Side-chain replacements in a nanobody against the Legionella N-acyltransferase YncA

Target sequence: MLDFKLREATLQDWPQILSIYNYYIVNTVFNFELQTYCLSSRAAWFENFQEGSPYQLLIIVDKQNTVIGYAATTPFNPVTGYHTSFNVSVYCHPEFIGLGLGTHLLNELIERNTYSSMAHRLYAGITIPNDSSMNLFQKFNFVKVAHFTDVGYKFDRYWDVVWFERCI

Starting nanobody: QLQLVESGGGLVQAGGSLRLSCTASGRAYFMGWFRQGPGKEREFVARIDVSDGSTYYADSVKGRFTISRDNAKNTLYLQMNSLKSEDTAVYYCAALYTVNGNRLRFSLSWGKGTRVTVSS

Backbone model:
Amino acid sequence: MLDFKLREATLQDWPQILSIYNYYIVNTVFNFELQTYCLSSRAAWFENFQEGSPYQLLIIVDKQNTVIGYAATTPFNPVTGYHTSFNVSVYCHPEFIGLGLGTHLLNELIERNTYSSMAHRLYAGITIPNDSSMNLFQKFNFVKVAHFTDVGYKFDRYWDVVWFERCI
Amino acid sequence: QLQLVESGGGLVQAGGSLRLSCTASGRAYFMGWFRQGPGKEREFVARIDVSDGSTYYADSVKGRFTISRDNAKNTLYLQMNSLKSEDTAVYYCAALYTVNGNRLRFSLSWGKGTRVTVSS
Repeated sequence: MLDFKLREATLQDWPQILSIYNYYIVNTVFNFELQTYCLSSRAAWFENFQEGSPYQLLIIVDKQNTVIGYAATTPFNPVTGYHTSFNVSVYCHPEFIGLGLGTHLLNELIERNTYSSMAHRLYAGITIPNDSSMNLFQKFNFVKVAHFTDVGYKFDRYWDVVWFERCI
Repeated sequence: QLQLVESGGGLVQAGGSLRLSCTASGRAYFMGWFRQGPGKEREFVARIDVSDGSTYYADSVKGRFTISRDNAKNTLYLQMNSLKSEDTAVYYCAALYTVNGNRLRFSLSWGKGTRVTVSS
């Protein structure tokens, strides 16, 4: 039996969050990053979650504080007129895929953004095929609003991305 | 603690069918099946969200396996049709549940597994 808790990430959790992200950079098309990060090169991304920020970084951890999944809100676009639109991402540690942890992460992330009232719209870009991620976001009332053909290039081929949108 | 008891494993010919069962001692939000073949890592097979009945399948079993649940018996089923030799594995029931009604705390329980052998 394994026990987990869901909480906000702290500075001590950043290396493990980055390790999860780097795994997906190297092994998947779930993002179109082509090179892995170190903490210094990822610092700007982590700065989104400073105290007072409207953005959130939630994690699920075991008793040893091993990070088994994370979810985040970040700016949808850095142009300031988009400041009320947030991007949502959810990643599970590869050894814990299939357990429904993404559901718990996304549920809590949406709950907190509902209370904060800082976002007007939430967005998620999903490389297809990915029925698991599409089903997850549809369960939480995201709707498909765009399909970009051949928009990403990785592993010597082109990939489609669909975009999901939720009112908040 | 949530306890999970699997049954229904056995020897079956390729192309045949088998039905696995898993009885849980309490409520879970997610219940699912994982499997571990010889020399392989454990992999996801199928999951059901108990709250709304939505189902998810690994690509390797989609169209051949069906997950379902009997709420009255608190029992999870996996109907396995058109079995192939690569389906040979120990099949594990898993359940994810909240601790003391706290949405921020979860526990994962595993069954002991039931062996499925598909012969040619």

Residues are numbered sequentially along each chain, without an antibody numbering scheme. The site on YncA comprises the N-terminal strand, the loop around Leu99, and helical surfaces bearing His104, Glu108 and Lys139. The nanobody's third hypervariable loop (CDR3) runs alongside that strand, with binder Leu104, Phe106 and Leu108 forming backbone hydrogen bonds to target Leu6, Phe4 and Leu2, respectively.

None of these nanobodies has been made or assayed, so all structures and outcomes are computed. Each round is compared with the baseline, the best design so far, which is initially the starting nanobody.

Round 1. The CDR3 replacements L96R, Y97F and L104M are together expected to reduce affinity greatly. In the baseline, binder Leu96 rests against target Phe4, binder Tyr97 grazes target Met1, and binder Leu104 lies against target Leu6 and Glu108. The variant has no reliable pose. A charged arginine beside Phe4 is a plausible cause, although the replacements cannot be separated. The baseline stands.

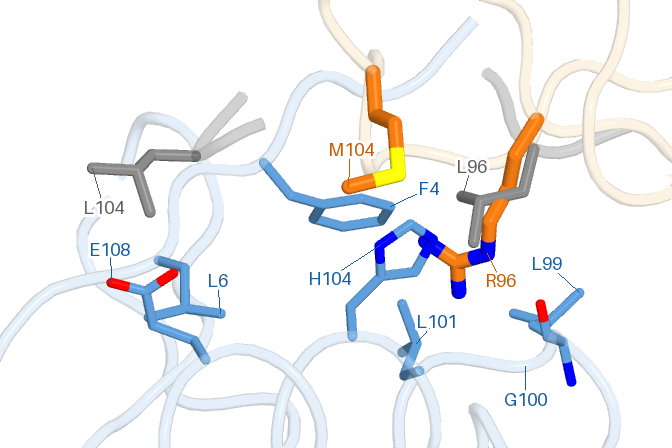
L104M and L96R overlaid on the baseline pose near target Phe4, Leu6 and Glu108, with old side chains gray, new ones orange and target residues blue. Only one of the repeated predictions is pictured each time, with dashes for its possible hydrogen bonds; the text counts only contacts that most of the models share.

Round 2. With L104Y and S107Y, the nanobody is expected to be a weaker binder. Binder Tyr104 keeps the backbone pairing and adds a hydrogen bond to target Glu108, but loses leucine's packing against target Leu6. Binder Tyr107 exchanges serine's hydrogen bond to target Asp3 for packing, while binder Arg105 gains a salt bridge to that aspartate. The gains apparently fail to offset the losses, and neither replacement is kept.

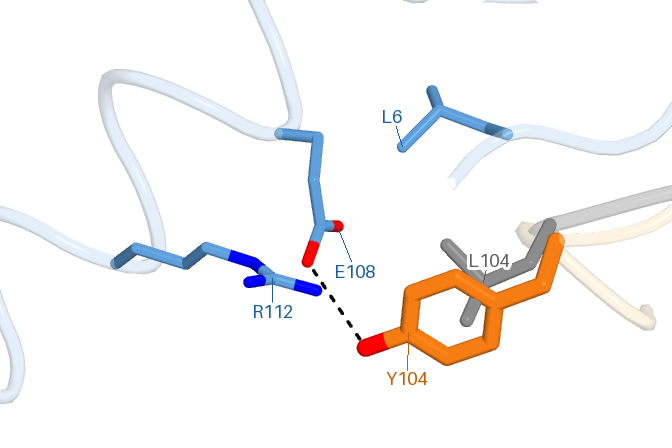
L104Y beside target Leu6, Glu108 and Arg112.

Round 3. Combining L96T and F106M is expected to leave affinity about the same. Binder Met106 reproduces phenylalanine's contacts with target Phe4, Ile60 and His104, suggesting that a flexible hydrophobic chain can substitute for the ring. Binder Thr96 trades contact with target Phe4 for a hydrogen bond to the backbone of target Leu99, while binder Arg47 loses its hydrogen bond to target Gly98. The baseline is retained.

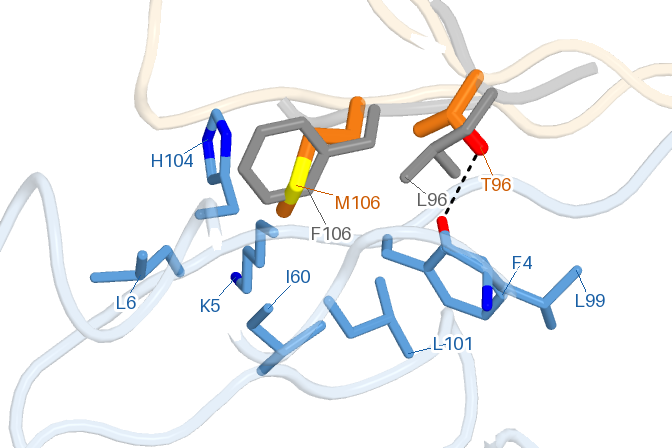
F106M and L96T among target Phe4, Ile60, Leu99 and His104.

Round 4. R103K and F106N give what is expected to be a far weaker binder. In the baseline, binder Arg103 forms a salt bridge with target Glu108, and binder Phe106 covers target Phe4 and Ile60. The variant cannot be placed with confidence and is set aside. Lysine preserves the positive charge, so suspicion falls mainly on the polar asparagine facing a hydrophobic patch.

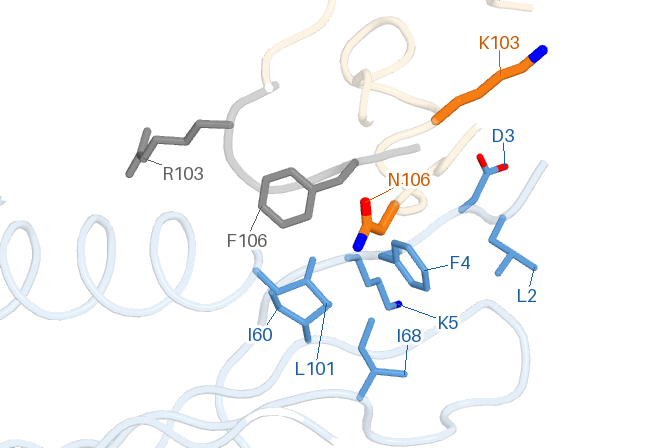
F106N and R103K overlaid on the baseline pose, with target Phe4, Ile60 and Leu101.

Round 5. S107Y alone is expected to make little difference to affinity. The tyrosine lies against target Met1 and Asp3, and the loss of serine's hydrogen bond may be balanced by the new salt bridge from binder Arg105 to Asp3. This points to L104Y, alone or in combination, as the liability in round 2. The baseline is unchanged.

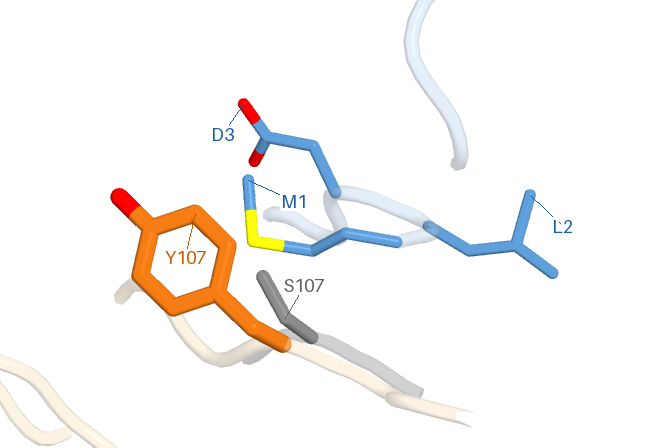
S107Y beside target Met1, Leu2 and Asp3.

Round 6. Y56L with F106H is expected to reduce affinity sharply. Binder Tyr56 originally touches target Asn135, and binder Phe106 sits against target Phe4, Ile60 and His104, but no dependable pose emerges for the variant. Histidine retains a ring yet is more polar, so the result may echo round 4, although Y56L could contribute. Neither is carried forward.

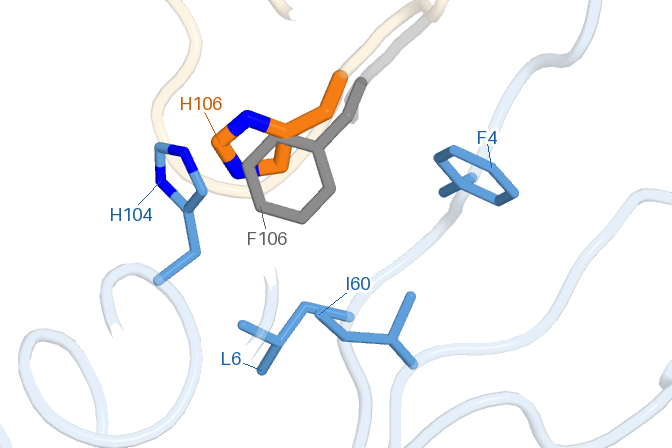
F106H among target Phe4, Leu6, Ile60 and His104.

Round 7. The variant carrying Y56H, L104Y and F106L is expected to be a stronger binder. Binder Leu106 keeps the backbone pairing and the packing against target Phe4 and His104, though it no longer reaches Ile60. Binder Tyr104 hydrogen-bonds to target Glu108 and this time also lies against Leu6. Binder His56 has no lasting contact, while binder Arg47 gains contact with target Leu99 and binder Arg103 a backbone hydrogen bond to target His104. No single replacement can be credited, and all three enter the baseline.

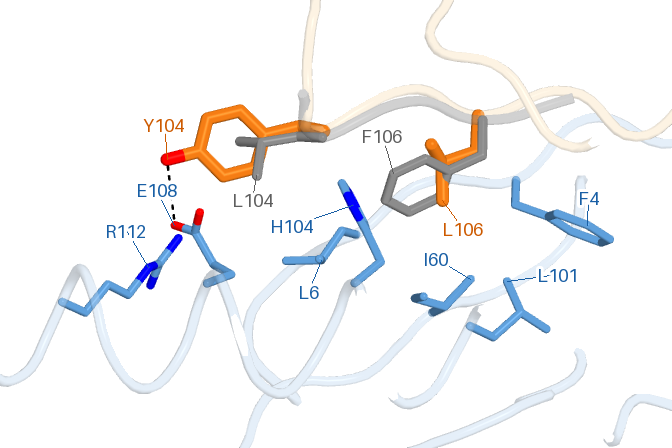
F106L and L104Y with target Phe4, Leu6, His104 and Glu108.

Round 8. L96F and L108V are expected to produce a much weaker binder. Binder Phe96 leaves target Phe4 and lies against Leu99, Leu101 and His104, while the shorter binder Val108 keeps its backbone bond to target Leu2 but loses the packing there. A salt bridge between binder Asp52 and target Lys139 also disappears. The hydrophobic cluster seems sensitive to side-chain shape, and both leucines stay.

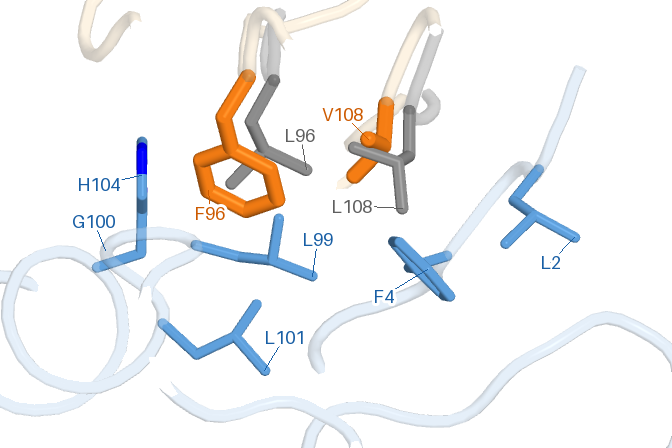
L108V and L96F among target Leu2, Phe4, Leu99 and Leu101.

Round 9. On its own, Y104W is expected to reduce affinity substantially. Tryptophan extends the contacts to target Arg7, Leu58 and Arg112 but forfeits tyrosine's hydrogen bond to Glu108. Its bulk may be poorly accommodated at this charged patch, even though it touches more of the target. The baseline keeps tyrosine.

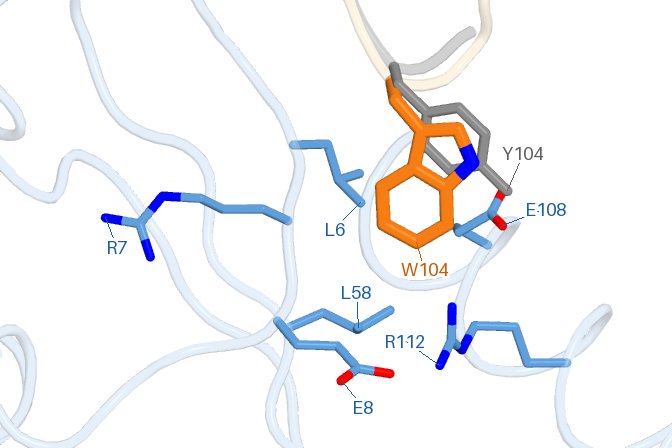
Y104W with target Leu6, Arg7, Leu58, Glu108 and Arg112.

Round 10. Y29L, in the first hypervariable loop, is expected to enhance affinity. Binder Tyr29 leans on target His104, whereas leucine scarcely reaches it. No new interaction appears, so the contacts do not explain the gain. Leu29 joins the baseline.

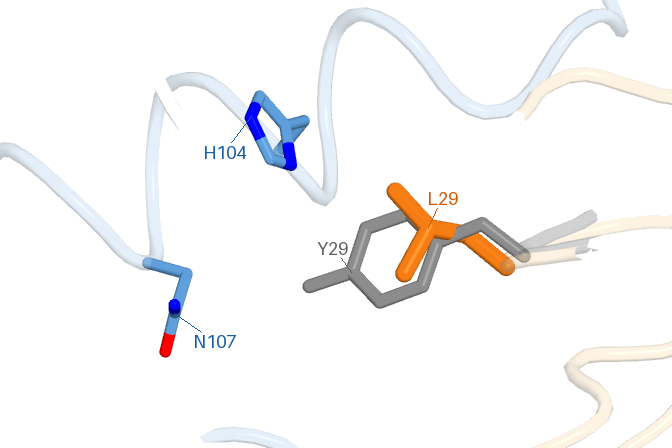
Y29L near target His104 and Asn107.

Round 11. With Y104D and S107Y, the design is expected to be a stronger binder. Binder Asp104 gives up tyrosine's packing and side-chain hydrogen bond but forms a salt bridge with target Arg112, despite lying near the like-charged Glu108. Binder Tyr107 replaces serine's hydrogen bond with packing against target Met1 and Asp3, and binder Arg105 again pairs with Asp3. Since S107Y is neutral in round 5, position 104 is the likelier source of the gain, although the background differs. Both replacements are adopted.

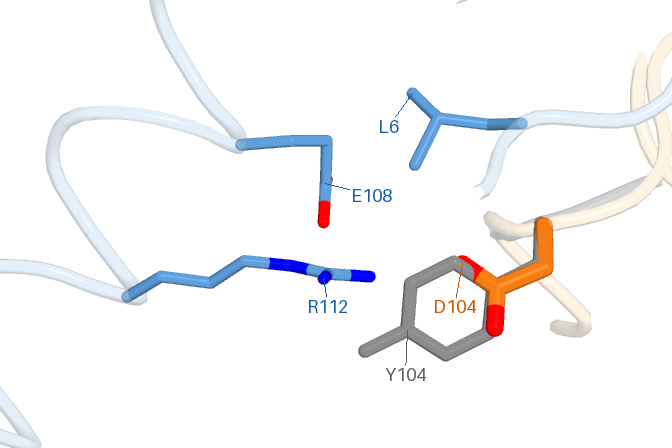
Y104D beside target Leu6, Glu108 and Arg112.

Round 12. Together, D52E, Y97I and L106N are expected to reduce affinity severely. In the baseline, binder Asp52 pairs with target Lys139, binder Tyr97 only brushes target Met1, and binder Leu106 contacts target Phe4 and His104. The variant yields no trustworthy pose and is dropped. A polar residue at binder position 106 is again a likely cause, though it is not isolated.

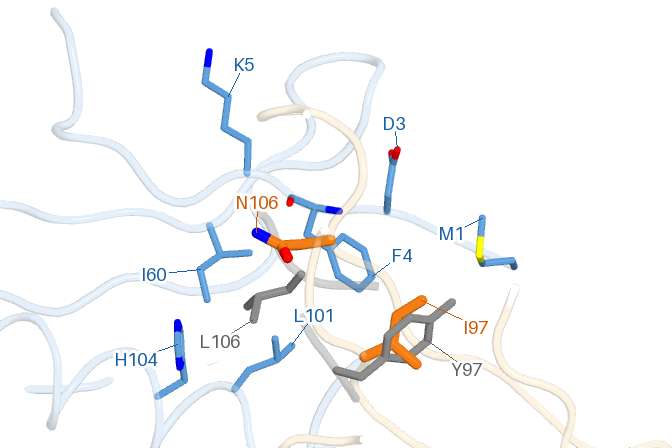
L106N and Y97I overlaid on the baseline pose near target Met1, Phe4 and His104.

Round 13. D52K, S54R and R103L are expected to make a far weaker binder. In the baseline, binder Asp52 and Ser54 both engage target Lys139, and binder Arg103 pairs with target Glu108. The variant's placement is uncertain, but positive charges near Lys139 would plausibly be repelled, and leucine cannot form a salt bridge. The baseline holds.

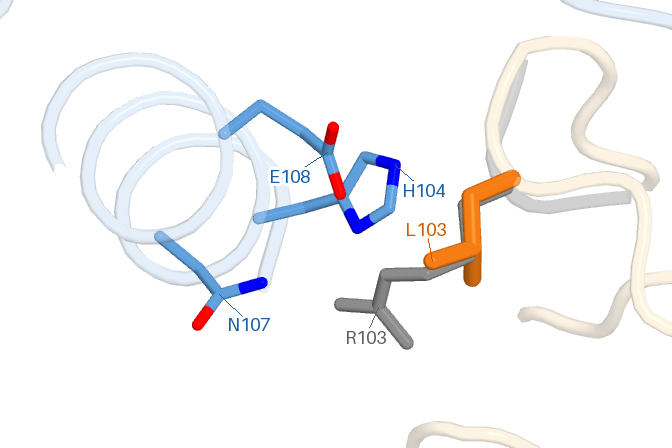
R103L near target His104, Asn107 and Glu108.

Round 14. D104L and Y107S, which restore the starting residues, are expected to leave affinity essentially unchanged. Binder Leu104 exchanges the salt bridge to target Arg112 for packing against Leu6. Binder Ser107 hydrogen-bonds to target Asp3 and the Leu2 backbone, while binder Arg105 loses its salt bridge. The tie suggests that round 11 owes more to removing tyrosine from position 104 than to installing aspartate. The baseline keeps Asp104 and Tyr107.

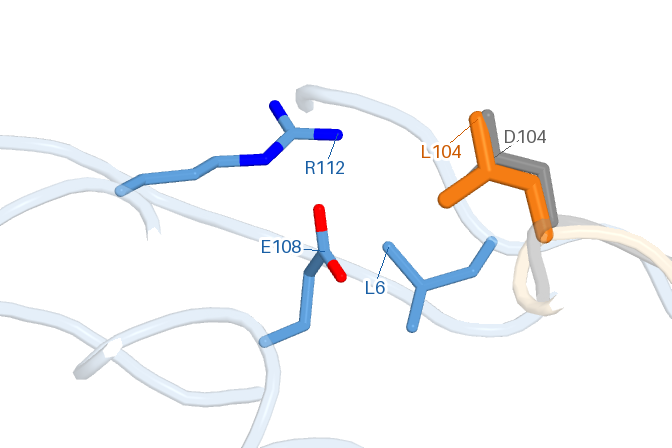
D104L beside target Leu6, Glu108 and Arg112.

Round 15. S109G, at the end of CDR3, is expected to reduce affinity. Serine makes only glancing contact with target Met1 and glycine makes no stable contact, while binder Arg105 loses its packing against target Lys5. Glycine's flexibility may loosen the adjoining paired strand. Serine is retained.

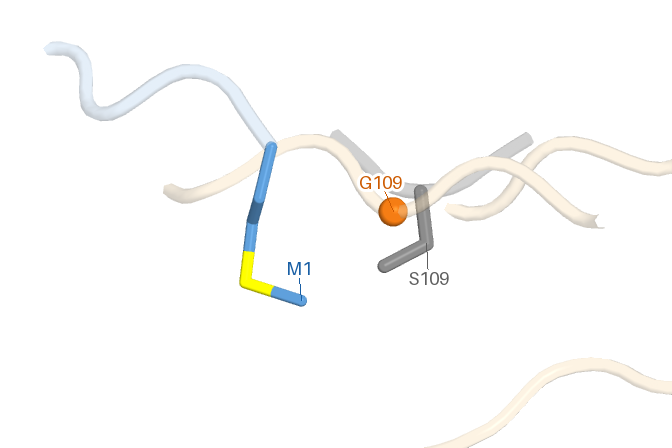
S109G near target Met1.

The best design overall is the baseline established in round 11, which differs from the start by Y29L, Y56H, L104D, F106L and S107Y. Its interface is modelled with confidence, and it is expected to be a far stronger binder than the starting nanobody.

Final sequence: QLQLVESGGGLVQAGGSLRLSCTASGRALFMGWFRQGPGKEREFVARIDVSDGSTHYADSVKGRFTISRDNAKNTLYLQMNSLKSEDTAVYYCAALYTVNGNRDRLYLSWGKGTRVTVSS

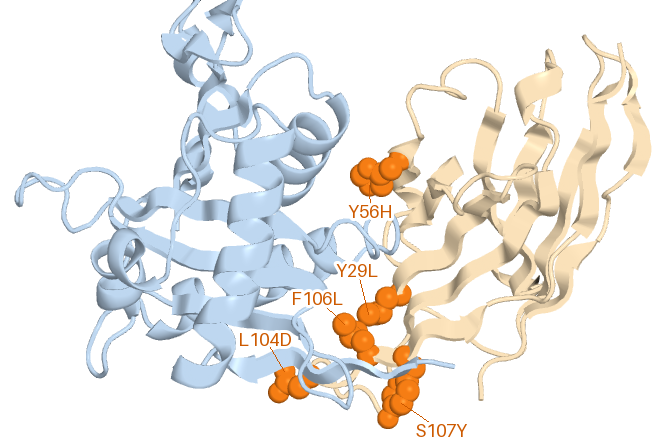
The final complex, with the target pale blue, the binder pale orange and side chains that differ from the start as orange spheres.

Against YncA, the predictions favor a CDR3 that pairs with the N-terminal strand through the backbone of binder positions 104, 106 and 108, with hydrophobic side chains around target Phe4. Binder position 106 accepts leucine, phenylalanine or methionine, and leucine suits positions 96 and 108. Position 104 does comparably well with aspartate or leucine, and position 107 with serine or tyrosine, while leucine is preferred to tyrosine at 29. Around this core, the best model keeps binder Phe34, Phe44, Arg47 and Trp110 against the target loop at Gly98 and Leu99. It also matches charges, with binder Asp49 and Asp52 facing target Lys139 and binder Arg103 facing target Glu108.

On the evidence of single replacements, the predictions disfavor tryptophan at binder position 104 and glycine at 109. Less directly, because these changes appear only alongside others, they argue against asparagine or histidine at 106, arginine or phenylalanine at 96, valine at 108, loss of the charge at 103, and positive residues facing target Lys139.